A minibinder against the FKBP-type PPIase domain of trigger factor

The starting design was a 64-residue minibinder that sat with its first and third helices against the FKBP-type PPIase domain of trigger factor from Hyphomonas neptunium.

Target: GDAVIVDFVGKIDGEAFEGGTAEQQSVVLGANRFIPGFEEQLLGVKAGEEKELNVSFPEDYPAANLAGKAAVFETKIHEVRAPQTP

Starting binder: STRSIIARIIITAYMDKKEGVREIKELKRVLRRKLRDAPSEETKKMLAILDELQTVYEKMIAAQ

This is the structural model for those sequences.
């Protein structure tokens, strides 16, 4: 699938959590590399778009402060790239 | 940035725990070098997060 280049800030109850902020991250849609629900909500986005993703951390997630929590990822879309070949 | 790499690991390691652990170990090596060169509370916090994640993911892998 397409690669979406994003900045994101993860928040729980409106508070950014440690380890939830990133810039210029490539998300290959459909690769199923990100926690459930993350990639699906980026389908159809366009460059320049800002979108809030509603994602829950799995109940068995290793960090107790995140496990089972509903998070909002505030994303900014920089670019949408078609799949690249060598 | 180091923060971005950690955030990516946090979000992706759950889906591929063995690859996540490899990435965590490598990042811990980088961060230990950074801490040696320039002490930082942020770097210490990042190491603590990665230590915890590695420990639990290794337990989850062993339980499979």

Every structure and verdict here came from prediction, and none from measurement.

Helix 1 supplied most of the interface. Its I11 nestled among the target's F8, F34, I35, F38 and F73, while its S4, R8 and Y14 made hydrogen bonds on either side. Helix 3 reached the target's loops at E18 and P62. Each mutant was compared with the working design, meaning the best one so far.

Mutant 1. The binder bearing I11Y was predicted to stick to the target far worse than the starting design. Isoleucine had occupied the target's phenylalanine-rich pocket, and with tyrosine no reliable pose emerged. The pocket probably could not accommodate a rigid ring tipped with a polar hydroxyl.

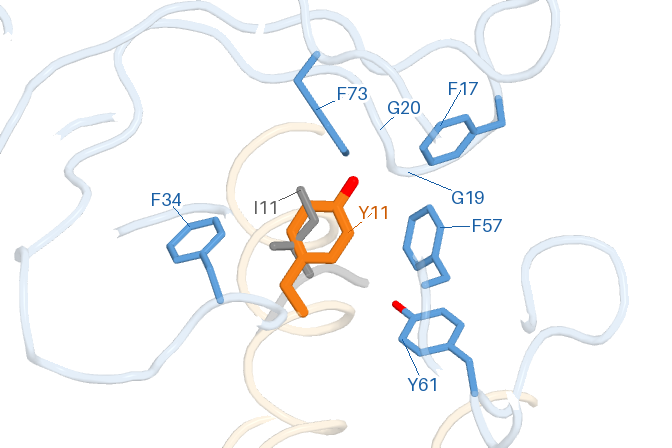
I11Y near target F34, F57, Y61 and F73, with the old side chain gray, the new one orange and target residues blue. Here and below, any dashes link polar atoms that lie close in one sampled model; the text counts only contacts that most of the models share.

Mutant 2. With M15Y, the modelled binder engaged the target far less tightly. The methionine, on helix 1, had lain along the target loop from R33 to P36, but the mutant could not be placed with confidence. A bulky ring may have been unable to follow that surface.

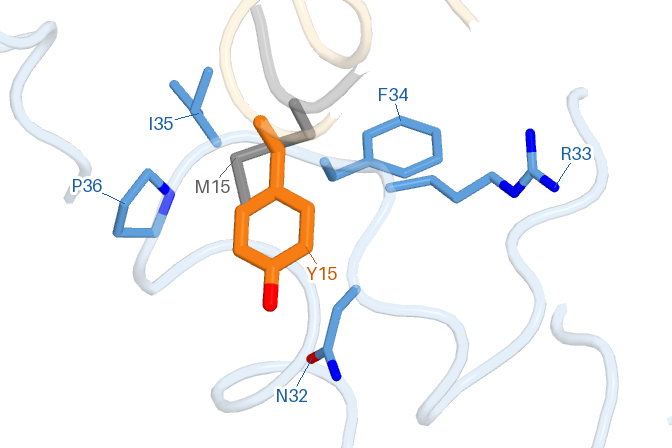
M15Y beside the target loop from N32 to P36.

Mutant 3. S4Y made for a far worse predicted binder. Serine had rested on target A22 and hydrogen-bonded to the backbone of target E23. Tyrosine left the binding mode uncertain, perhaps because helix 1 ran too close to that strand to admit it.

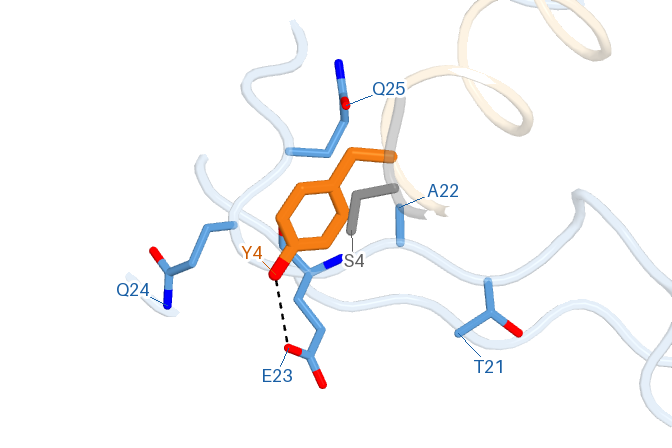
S4Y beside target residues T21 to Q25.

Mutant 4. The binder bearing I11L was predicted to stick far better. Leucine kept the pocket contacts and the backbone hydrogen bond to target I35, and also reached target F57. Elsewhere, binder I10 gained target F57, and binder R3 met target T21. Branching farther from the backbone probably suited both the pocket and the helix. This became the working design.

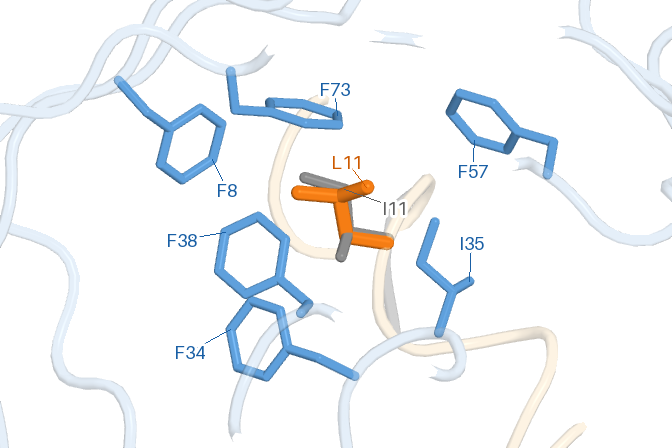
I11L among target F8, F34, I35, F38, F57 and F73.

Mutant 5. With L53W, the binder was expected to engage less tightly than the working design. On helix 3, leucine had leaned on target P62, whereas tryptophan lay against A63. Binder M15 also lost target I35, and binder I49 lost target E18, suggesting that the large ring disturbed the seating of both helices.

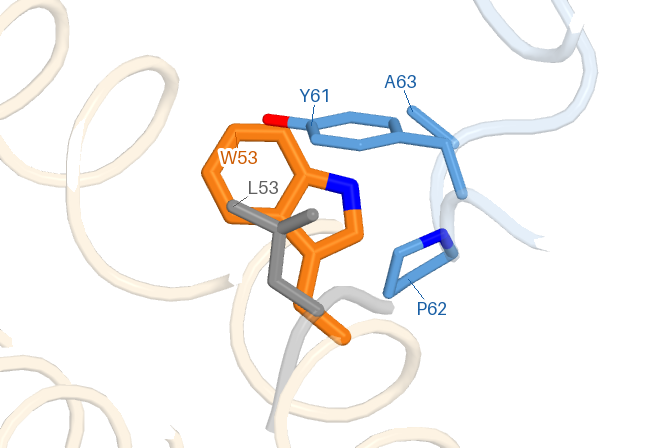
L53W near target Y61, P62 and A63.

Mutant 6. Y14L made for a much poorer binder in the prediction. Tyrosine had covered target P58, D60 and Y61 and hydrogen-bonded to D60. With leucine there was no dependable pose, which suggested that hydrophobicity alone could not replace the ring and hydroxyl against this loop.

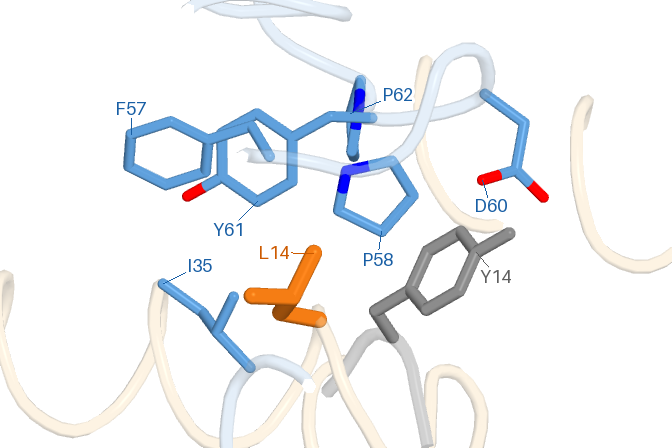
Y14L near target P58, D60 and Y61.

Mutant 7. The binder bearing I6L stuck far better in the model. Isoleucine, on helix 1, had only grazed target G19, while leucine settled against it, plausibly fitting the backbone that glycine leaves exposed. Binder E52 gained target A63 and A64, and binder L53 gained target Y61, although binder R3 and M15 let go of target T21 and P36, respectively. I6L joined I11L in the working design.

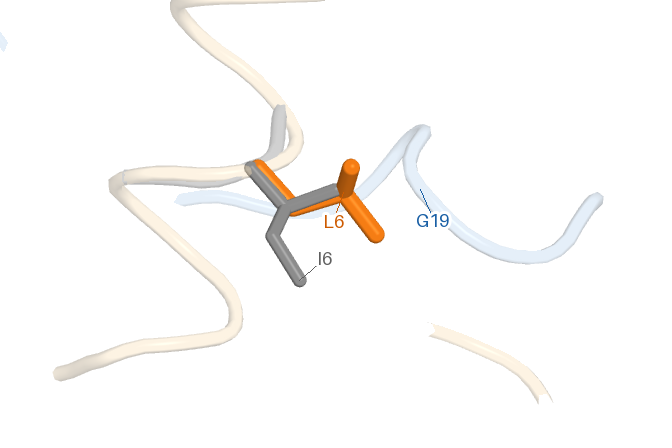
I6L beside target G19.

Mutant 8. With E52D, the binder was predicted to engage about as tightly as the working design. The shorter acid, on helix 3, gave up packing against target A63 and a hydrogen bond to the A64 backbone. Binder L53 lost target Y61, while binder M15 regained target P36. The glutamate's contacts seemed dispensable, but the mutation was not kept.

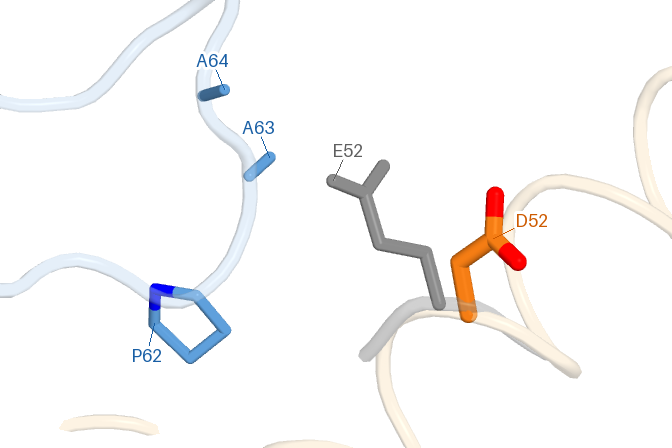
E52D near target P62, A63 and A64.

Mutant 9. M15V made for an essentially unchanged predicted binder and was set aside. Valine touched target R33 and F34 just as methionine had. Taken with the earlier tyrosine, this suggested that the site accepted aliphatic side chains more readily than a large ring.

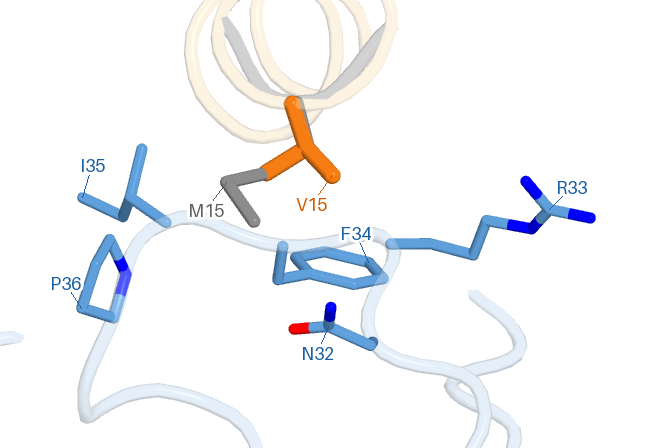
M15V beside target R33, F34, I35 and P36.

Mutant 10. The binder bearing M60K was expected to stick about as well as the working design. Methionine, late in helix 3, had brushed target D60 and P62, and lysine formed a salt bridge with that aspartate. Competition from water may have left this peripheral charge pair worth little. Methionine stayed.

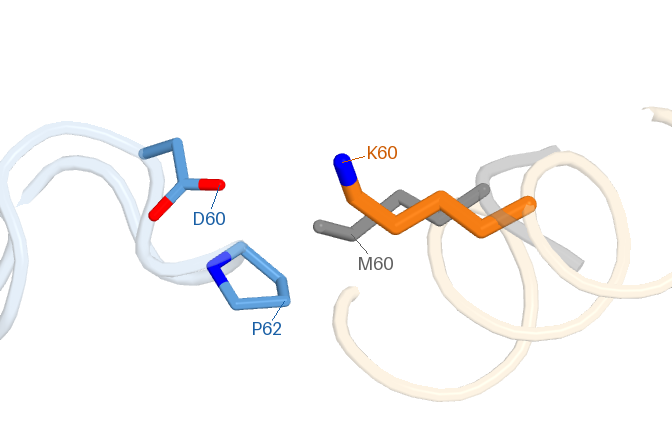
M60K near target D60 and P62.

Mutant 11. With I5M, the modelled binder engaged about as tightly as before. Neither side chain at this helix 1 position made lasting contact with the target, which probably explained the indifference, although binder M15 picked up target P36. The mutation was not carried forward.

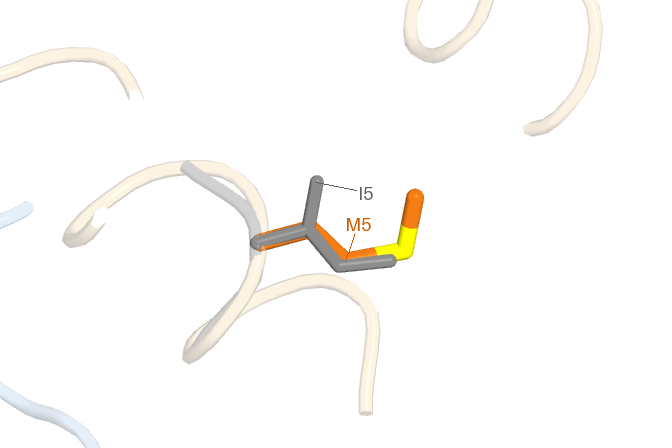
I5M, with no target residue near enough to be drawn.

Mutant 12. K45R+V56G made for a better predicted binder. The lysine's initial salt bridge to target E18 was no longer steady in the working design, and arginine both formed that bridge and packed against E18. Farther along helix 3, glycine surrendered most of valine's contact with target P62. Arginine offered a plausible explanation, but neither mutation was tested alone. Both entered the working design.

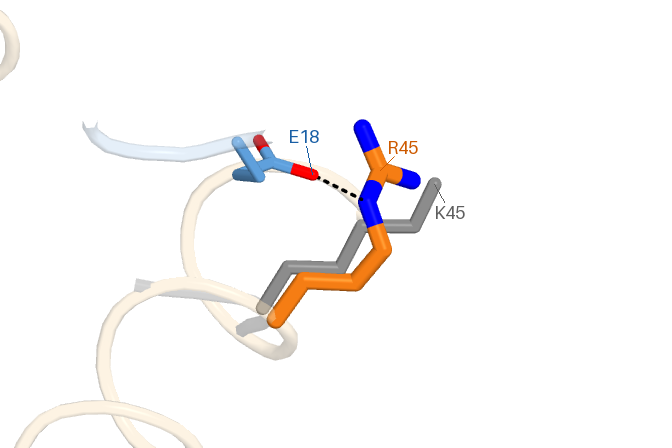
K45R beside target E18.

Mutant 13. The binder bearing Y14P was predicted to stick far worse. Proline lost the tyrosine's hold on target P58, D60 and Y61 and merely skimmed R33. The pose shifted: binder A13 hydrogen-bonded to target R33, while binder R8 lost its bonds to target Q25 and S26. Lacking a backbone amide hydrogen, proline may also have distorted helix 1.

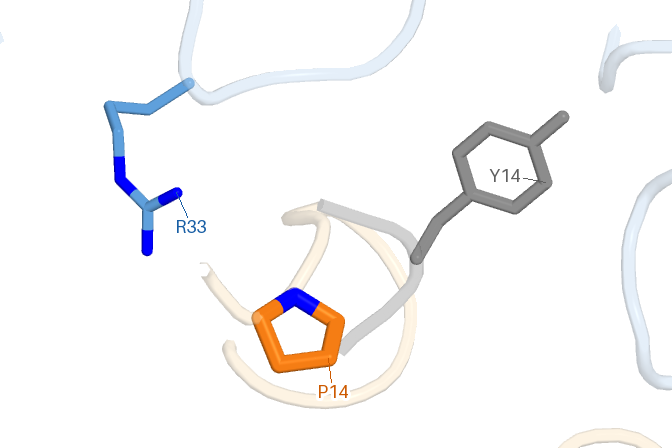
Y14P near target R33, with the old binder laid onto the new pose.

Mutant 14. With E42R+L53P, computed binding was far less tight, and no trustworthy pose remained. Binder E42 had sat near the like charge of target E18, and binder L53 had packed against target Y61 and P62. Proline may have disrupted helix 3 and outweighed any relief of repulsion, but the effects could not be separated.

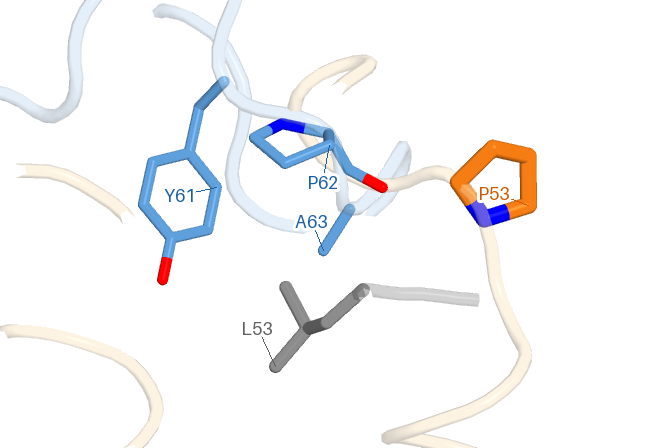
L53P near target Y61, P62 and A63, with the mutant laid onto the earlier design's pose.

Mutant 15. S4F+M60R made for a far worse binder in the model. Phenylalanine traded serine's contacts with target A22 and E23 for Q25, while arginine hydrogen-bonded to the target backbone at D60 and Y61. Binder R8 lost its bond to target Q25, and binder T12 left target R33 and F34. Crowding at position 4 would fit the S4Y result, though this pair did not isolate it.

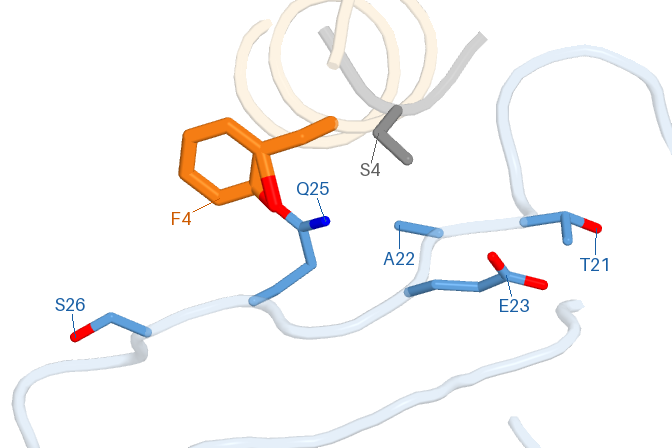
S4F near target A22, E23 and Q25.

Mutant 16. The binder bearing S4N+Y14N was expected to stick far worse. Asparagine preserved the serine's contacts at position 4, but at position 14 it abandoned target P58, D60 and Y61 and scarcely reached R33. Binder R8 lost its bonds to target Q25 and S26, and binder L11 lost target F57. Removing tyrosine was the likelier cause, given the earlier single mutants, though S4N could have contributed.

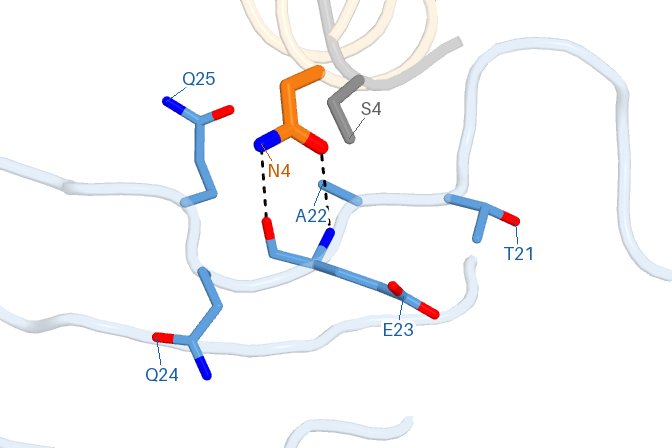
S4N beside target residues T21 to Q25.

The best design overall was mutant 12, which carried I6L+I11L+K45R+V56G. It was predicted to bind far better than the start, with a confidently modelled interface.

Final binder: STRSILARIILTAYMDKKEGVREIKELKRVLRRKLRDAPSEETKRMLAILDELQTGYEKMIAAQ

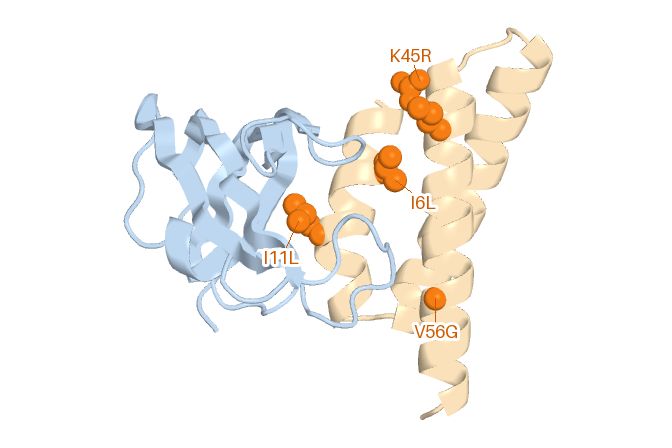
The final complex, with the target pale blue, the binder pale orange and the side chains that differ from the start as orange spheres.

Taken together, the predictions favored a binder anchored by helix 1. They preferred leucine to isoleucine at position 11, in the target's aromatic pocket, and at position 6, against target G19. They favored tyrosine at 14 for the loop around target D60, a small hydrogen-bonding residue at 4, and an aliphatic one at 15, with binder R8 still bonded to the target strand.

On helix 3, they favored leucine at 53, against target Y61 and P62, and arginine at 45, facing target E18, in combination with glycine at 56. Polar contacts from positions 52 and 60 appeared to add little. The changes to avoid were bulky aromatic rings at binder positions 4, 11, 15 and 53, replacement of Y14, and probably proline within either contacting helix.